Client: The target is a HEPN domain-containing protein from Methanobrevibacter.

Target sequence: MKVWFLLDNEQYKKIDAELSLARYELKSAKILLDAGQYRDSITHSYYAMYSASKALLLTKDYAVKTHEGLVRVFGREFIRDGDFDSEIFGYLTDARAMRRDTSYDSLAVFYNEDAEEKFNNAEEFITEVEKFL

Starting minibinder: DAERYARMTDTQLIKAMGKVPVGSPEFDALLEQALKSSQLRYVFQRAMVAYEASVATGEPLKPTGLLADWSPEQVKGLLERAEVVYERMRARQ

In silico complex, binder last:
């Protein structure tokens, strides 16, 4: 196949790296969940979804630096103007809210079902992302 | 019809392309619109990498993502046709 208007190798590699990182974070979340490290598992579930979202944004040449920027651009490009499931996208915001509690509220208590839910949500989120690649 | 295709999402373009014969006038018009999308160019590039790996290893091509419902023959046809359509687009510049 001859060279034509394809993405350059660096851009293609950046997208692939974010997808690989998303799967790596999902694996970390599972390991931590199984070890009873529920706070850390929730955090890695959030990171998995964040990285997967960044990969999709990179396919449209968006590089975002904040969660709020990511939500705004992703919402516009993939929810409003696209076909990404809005309920599944909500998993990212839900996990972020719980992740903030894991980092900044030492009195917060996290249970297996909280971490398991966020892990299952992250797995579903990455599956949805892959439908657009 | 170019105005109508310009309103379609990437998912809608791929679905429509899958319902018409590769190389037909409608297929080419849809493909021309698709080639303007950086996301679909990434999808096609990923498909091309998978196709080349399939040829090199002898393993059957298994379409994924937006192309998951396409046959390997449709994907091969798409990749070959994309070169032709892209050259037409360049010739008009």
């Amino acid at each position: 196949m001859k060279v034509w208007f394809l993405l350059d190798n660096e851009q293609y590699k950046k997208i692939d790296a974010e997808l690989s990182l998303a799967r790596y974070e999902l694996k970390s979340a599972k390991i931590l969940l199984d070890a009873g490290q529920y706070r850390d598992s929730i955090t890695h579930s959030y990171y998995a979804m964040y990285s997967a979202s960044k990969a999709l944004l990179l396919t449209k040449d968006y590089a975002v630096k904040t969660h709020e920027g990511l939500v705004r651009v992703f919402g516009r490009e993939f929810i409003r103007d696209g076909d990404f499931d809005s309920e599944i996208f909500g998993y990212l915001t839900d996990a972020r809210a719980m992740r903030r509690d894991t980092s900044y509220d030492s009195l917060a208590v996290f249970y297996n079902e909280d971490a398991e839910e966020k892990f299952n949500n992250a797995e579903e989120f990455i599956t949805e992302v892959e439908k657009f690649l | 019809d170019a105005e109508r295709y310009a309103r379609m999402t990437d998912t809608q373009l791929i679905k429509a392309m899958g319902k018409v014969p590769v190389g037909s006038p409608e297929f080419d018009a849809l493909l021309e619109q698709a080639l303007k999308s950086s996301q679909l160019r990434y999808v096609f590039q990923r498909a091309m990498v998978a196709y080349e790996a399939s040829v090199a290893t002898g393993e059957p091509l298994k379409p994924t993502g937006l192309l998951a419902d396409w046959s390997p023959e449709q994907v091969k046809g798409l990749l070959e046709r994309a070169e032709v359509v892209y050259e037409r687009m360049r010739a008009r510049q």

Consultant: All the structures and binding effects discussed here are computed predictions, not laboratory measurements.

Client: What happens when the binder's Tyr42 goes to Asp?

Consultant: The change is predicted to be highly damaging. Tyr42, on the binder's fourth helix, nestles among the target's Leu7, Tyr12, Ile15, Thr59 and Leu133. With Asp, no reliable complex emerges. A short, charged side chain probably cannot fill this largely hydrophobic patch, and burying its charge would be costly.

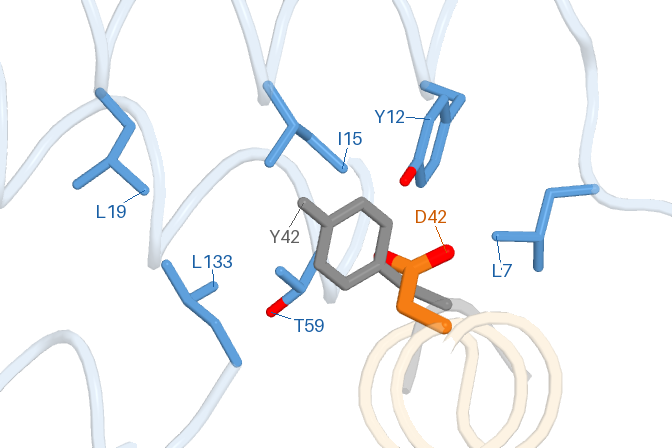
Tyr42 to Asp, with the old side chain gray, the new one orange, and target residues including Leu7, Tyr12, Ile15 and Leu133 blue. Only one of the repeated predictions is pictured each time, with dashes for its possible hydrogen bonds; the discussion ignores those that don't recur across predictions.

Client: And Tyr42 to Trp?

Consultant: Computed binding goes down. Trp reaches the same target residues as Tyr, so the contacts alone don't explain the drop. An aromatic ring seems to suit the patch, but the bulkier indole may fit less comfortably. The starting design remains the running best.

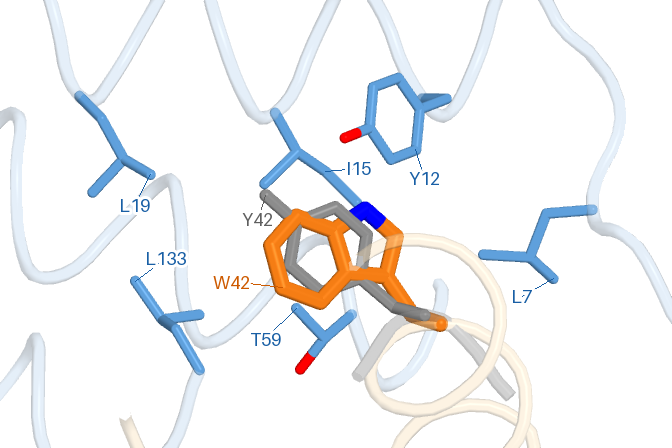
Tyr42 to Trp beside the target's Leu7, Tyr12, Ile15 and Leu133.

Client: What about Gly18 to Arg together with Gln39 to His?

Consultant: This pair is predicted to bind much more tightly, and it becomes the running best. Position 18, in the binder's second helix, has no lasting target contact as either residue. On the fourth helix, His39 keeps Gln's hydrogen bonds to the backbone of the target's Thr59 and Phe132. It gives up contact with Phe78 and a hydrogen bond to Lys60, but adds another to Thr59. The binder's Arg46 also settles against the target's Leu133. A compact polar ring may suit this spot, though Arg18 could help by stabilizing its helix, so neither change can take sole credit.

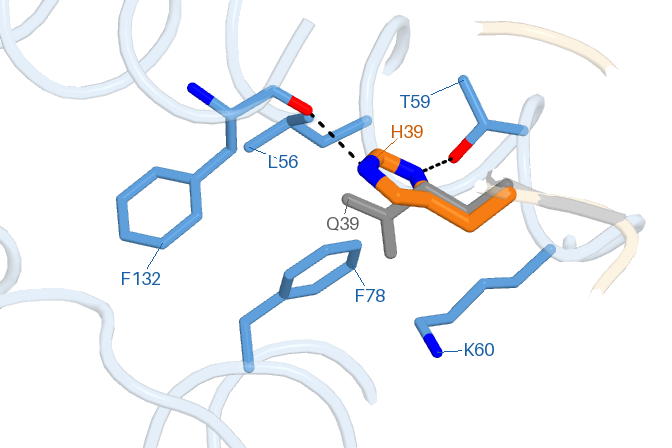
Gln39 to His with the target's Thr59, Lys60, Phe78 and Phe132.

Client: With those carried forward, how do Leu66 to Val and Glu80 to Arg fare?

Consultant: Together they are predicted to be damaging. In a binder loop, Val66 retains Leu's backbone hydrogen bonds to the target's Lys131 and Leu133 and its contact with Phe132. On the fifth helix, Arg80 meets the target's Met1 as Glu did. The binder's Ser38 even gains a hydrogen bond to the target's Asp61, so the contacts leave this loss unexplained.

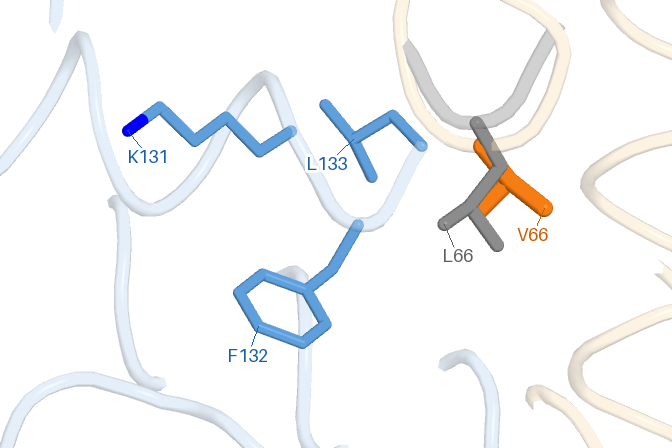
Leu66 to Val near the target's Lys131, Phe132 and Leu133.

Client: Suppose Tyr42 goes to Leu and Gly65 to Val.

Consultant: Computed binding falls sharply, and the complex can't be placed with confidence. Leu is hydrophobic but lacks the broad ring that spanned the target's patch. The binder's Gly65, a loop residue, only grazed the target's Glu130, Lys131 and Leu133, and Val might crowd them or restrict the loop. Either change could be responsible.

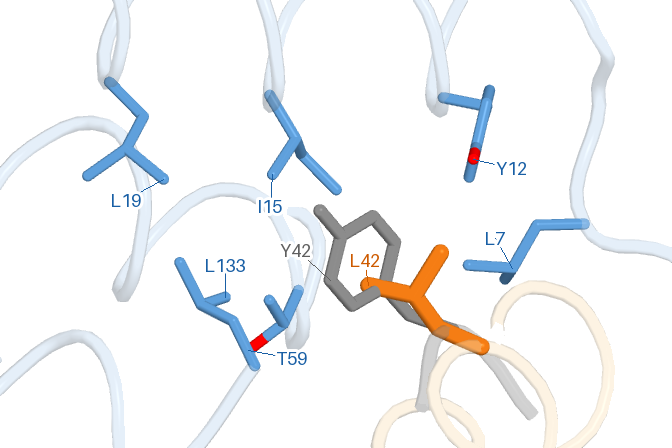
Tyr42 to Leu among the target's Leu7, Tyr12, Ile15 and Leu133.

Client: What does Arg41 to Ser do?

Consultant: That variant is predicted to bind more weakly. Arg41, on the fourth helix, lies against the target's Leu6, while Ser only brushes Phe5. The binder also loses Gln45's hydrogen bond to the target's Leu6 backbone and Glu52's contact with Val3. Arg's long carbon stem probably helps hold the target's N-terminal loop in place.

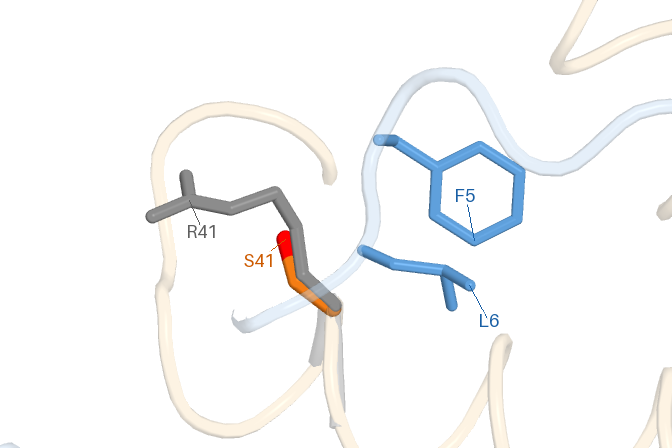
Arg41 to Ser next to the target's Phe5 and Leu6.

Client: How does Tyr42 to Ala turn out?

Consultant: It is predicted to be very damaging. Of Tyr's target partners, Ala retains only Thr59. The binder's Arg41 and Glu52 lose their hold on the target's N-terminal loop, and new contacts, including a salt bridge from binder Arg46 to target Asp16, don't compensate. Alongside Asp and Trp, this suggests that the patch needs a ring of about Tyr's size.

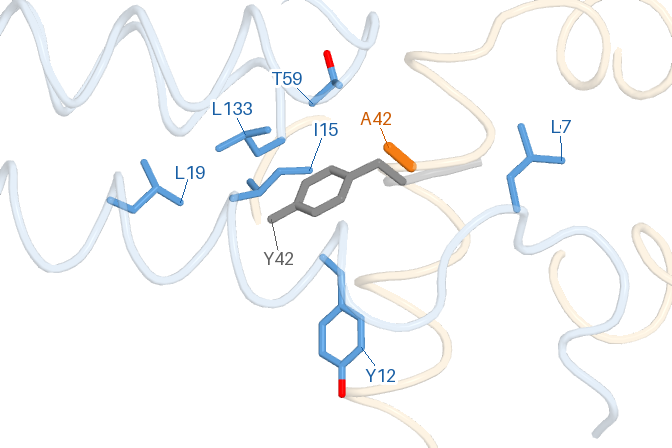
Tyr42 to Ala with the target's Leu7, Tyr12, Thr59 and Leu133.

Client: And changing Gln45 to His?

Consultant: Computed binding goes down. From the fourth helix, Gln45 hydrogen-bonds to the backbone of the target's Trp4 and Leu6. His touches the target's Val3, Leu7 and Tyr12 but makes neither bond, and the binder's Glu52 parts from Val3. A flexible amide is probably better able to meet an exposed backbone than a rigid ring.

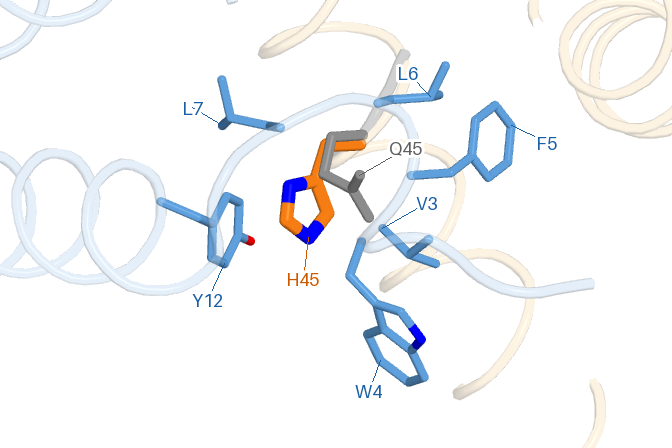
Gln45 to His beside the target's Val3 through Leu7 and Tyr12.

Client: What comes of Val43 to Met?

Consultant: The variant is predicted to bind far more weakly. Val43, on the fourth helix, rests against Leu133, the last residue of the target sequence. Met yields no dependable binding arrangement. Since both are hydrophobic, I suspect the longer chain simply lacks room.

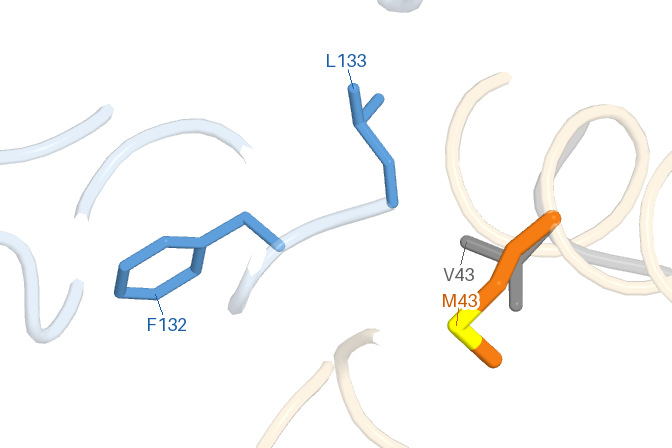
Val43 to Met near the target's Phe132 and Leu133.

Client: How about Ser38 to Thr with Leu66 to Phe?

Consultant: Computed binding drops steeply. Ser38, on the fourth helix, hydrogen-bonds to the backbone of the target's Thr59, whereas Thr turns to the target's Asp61. Phe66 preserves Leu's contacts. The binder also loses His39's hydrogen bond to target Thr59 and Met48's contact with target Met1. The extra bulk at either position may shift the helix.

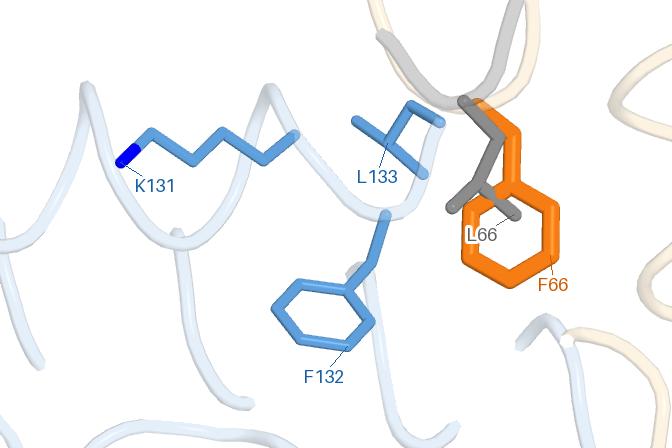
Leu66 to Phe alongside the target's Lys131, Phe132 and Leu133.

Client: What is the effect of Asp28 to Glu?

Consultant: It is predicted to be advantageous, and it joins the running best. Neither residue makes a persistent target contact from this site on the binder's third helix, although the binder's Gln45 gains contact with the target's Leu6. Glu keeps the charge and generally favors helices more than Asp, so it may steady the fold. The contacts offer no direct explanation.

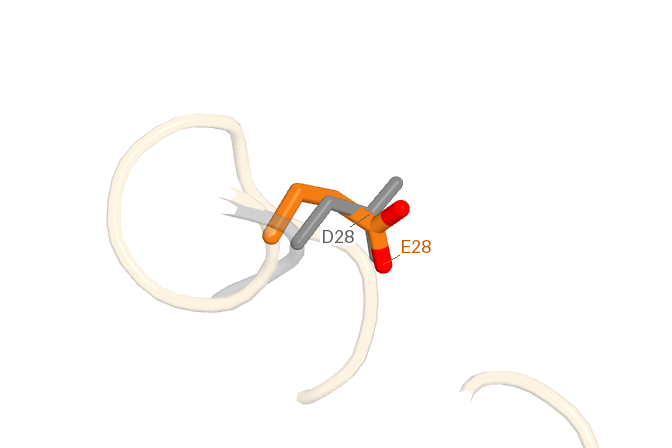
Asp28 to Glu, with no target residue near enough to be shown.

Client: On that background, what about Val43 to Tyr and Glu52 to Lys?

Consultant: The pair is predicted to be severely damaging, leaving no trustworthy complex. Val43 was touching the target's Leu133, and Glu52, further along the same helix, the target's Val3. Tyr may overfill the space as Met seemed to, but the charge reversal at 52 could also contribute.

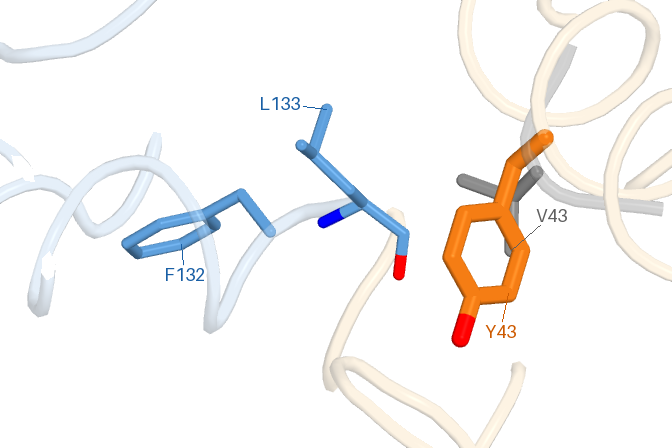
Val43 to Tyr, overlaid on the earlier design's pose, with the target's Phe132 and Leu133.

Client: What if His39 goes to Ala?

Consultant: Computed binding goes down a long way. Ala still touches the target's Thr59 and Lys60 and bonds to Thr59 through its backbone, but His's side-chain hydrogen bonding and its hold on Phe132 disappear. The binder's Arg46 also leaves the target's Leu133. Both Gln and His reach from Thr59 to Phe132, which suggests that this polar bridge matters.

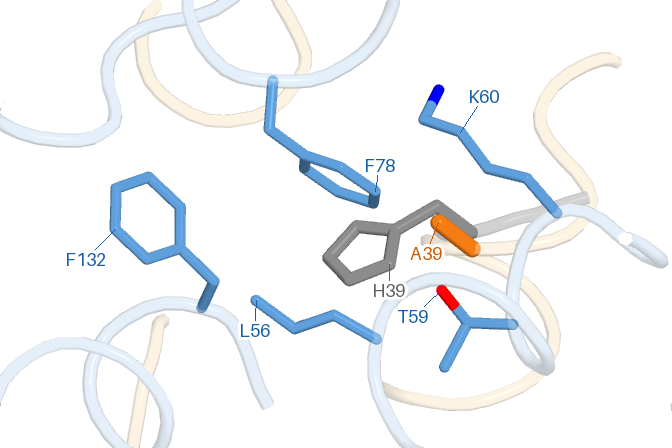
His39 to Ala with the target's Thr59, Lys60 and Phe132.

Client: And Leu79 to Trp plus Glu80 to Val?

Consultant: This design is predicted to bind much more weakly. Both original residues, on the fifth helix, contact the target's Met1. Trp79 only skims the target's Lys2 and Val3, and Val80 has no stable partner. The binder's Thr9 also loses its hydrogen bond to the target's Asp83. The pair probably disrupts the seat for Met1, with effects spreading across the interface.

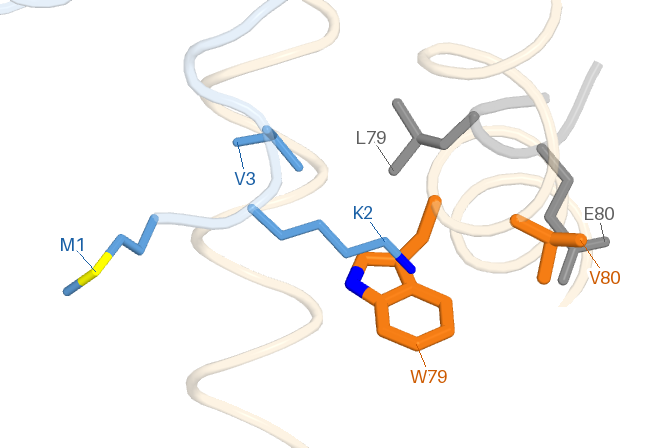
Leu79 to Trp and Glu80 to Val near the target's Met1, Lys2 and Val3.

Client: How do Gln45 to Leu and Glu83 to Phe do?

Consultant: They are predicted to be damaging. In the running best, Gln45 hydrogen-bonds to the backbone of the target's Val3, Leu6 and Leu7. Glu83, on the fifth helix, bonds to the backbone of the target's Lys2 and touches Met1 and Phe5. Leu45 keeps much of the packing, Phe83 hardly reaches Lys2, and neither side chain can hydrogen-bond. Despite its hydrophobic residues, this target loop seems to need polar partners for its backbone.

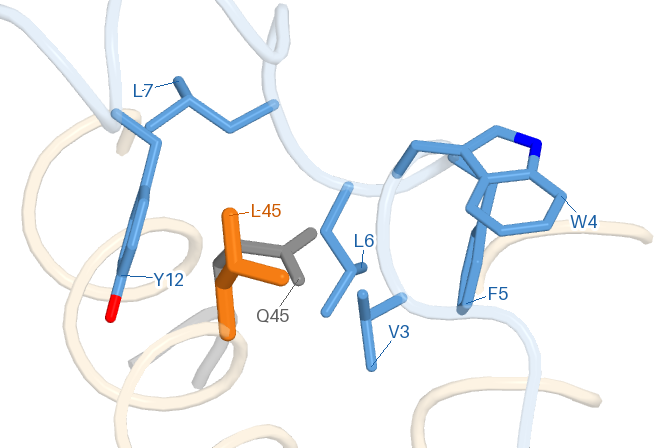
Gln45 to Leu beside the target's Val3, Leu6, Leu7 and Tyr12.

Client: What happens with Val49 to Ala and Leu66 to Lys?

Consultant: Computed binding falls substantially. Val49, on the fourth helix, sits against the target's Trp4 and Tyr12, while Ala scarcely reaches Tyr12. Lys66 keeps the backbone bonds but no longer packs against the target's Lys131. The binder's Thr9 and Arg46 also lose the target's Asp83 and Tyr12, respectively. Lost hydrophobic cover and a positive charge near Lys131 are both plausible causes.

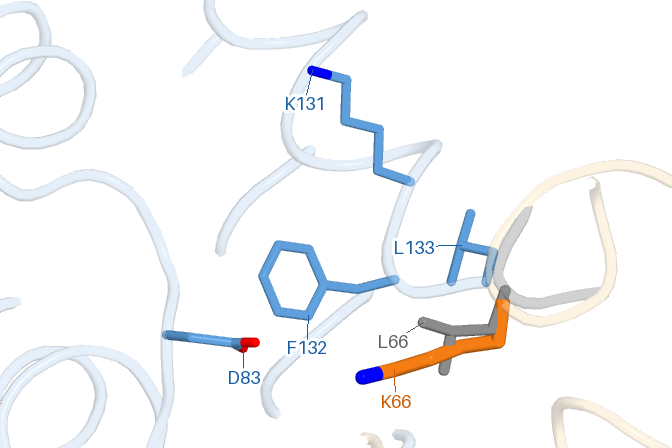
Leu66 to Lys with the target's Asp83, Lys131, Phe132 and Leu133.

Client: What about Arg46 to Gln and Ala82 to Ser?

Consultant: The result is predicted to bind more weakly. Arg46, on the fourth helix, spans the target's Tyr12 and Leu133, and the shorter Gln meets both only faintly. On the fifth helix, Ser82 makes firmer contact with the target's Phe5 than Ala did. Arg's lost reach is the likelier cause, though the changes aren't separated.

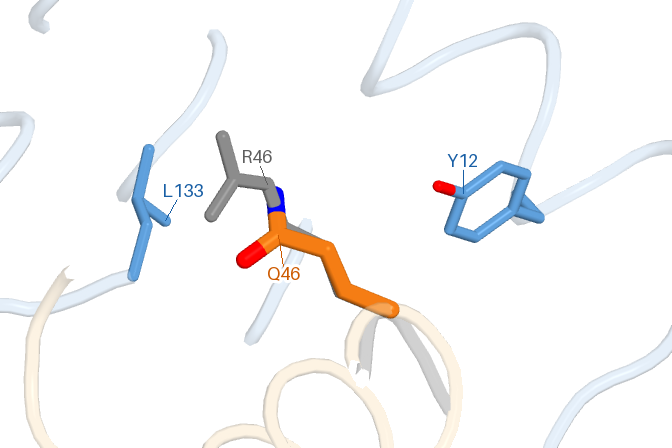
Arg46 to Gln with the target's Tyr12 and Leu133.

Client: And Ser38 to Gln with Leu79 to Val?

Consultant: That combination is predicted to be strongly damaging. Gln38 keeps the hydrogen bond to the target's Thr59 backbone and adds one to Leu58. Val79, however, loses the target's Met1, and the binder's Met48 trades the target's Val3 and Phe5 for Leu6. The target's N-terminal loop appears to rearrange, and the extra hydrogen bond is not enough to rescue the pair.

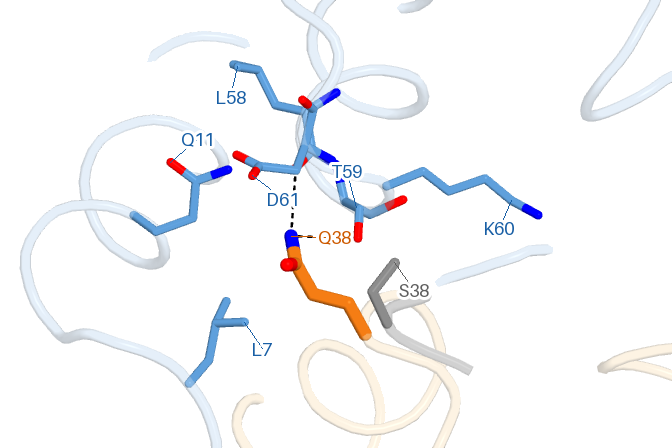
Ser38 to Gln near the target's Leu58, Thr59, Lys60 and Asp61.

Client: What does Met48 to Asp do?

Consultant: Computed binding goes down. Met48, on the fourth helix, contacts the target's Met1, Val3 and Phe5, and Asp retains only Phe5. The binder's Gln45 and Glu52 also lose the target's Val3, and Arg46 loses Tyr12. A short carboxylate is probably a poor substitute for a flexible hydrophobic chain among these nonpolar neighbors.

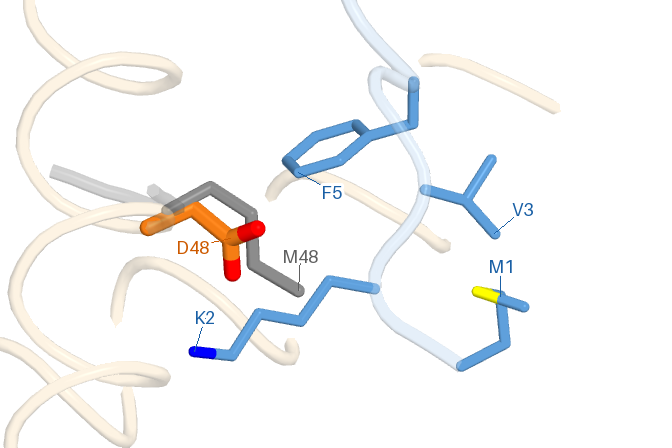
Met48 to Asp with the target's Met1, Val3 and Phe5.

Client: Which design is best overall?

Consultant: The one carrying Gly18 to Arg, Gln39 to His and Asp28 to Glu. It is predicted to bind much more tightly than the starting design, with a confidently modelled interface.

Its sequence is: DAERYARMTDTQLIKAMRKVPVGSPEFEALLEQALKSSHLRYVFQRAMVAYEASVATGEPLKPTGLLADWSPEQVKGLLERAEVVYERMRARQ

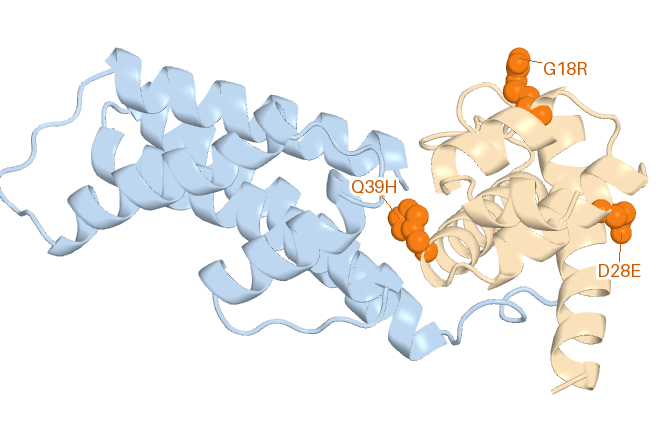
The whole final complex, with the target pale blue, the binder pale orange, and side chains that differ from the start as orange spheres.

Client: So what does this target want from a binder?

Consultant: The predictions favor an interface built on the binder's fourth helix. They prefer Tyr at 42 for the patch around the target's Leu7, Tyr12 and Ile15, a compact Val at 43 against Leu133, and a polar bridge such as His at 39 between Thr59 and Phe132.

For the target's N-terminal loop, they favor mixed chemistry from the binder: Gln45 to hydrogen-bond with the backbone, and Arg41 and Met48 to lie against the hydrophobic side chains. Paired changes give less certain support for keeping the binder's small Ser38, long Arg46, polar Glu83 and hydrophobic Val49, Leu66 and Leu79.

They disfavor replacing Tyr42, enlarging 43, shortening 39 or 41, putting a short acid at 48, or giving up the hydrogen bonds at 45. Helix-friendly residues away from the interface may also improve predicted binding, as Glu28 suggests.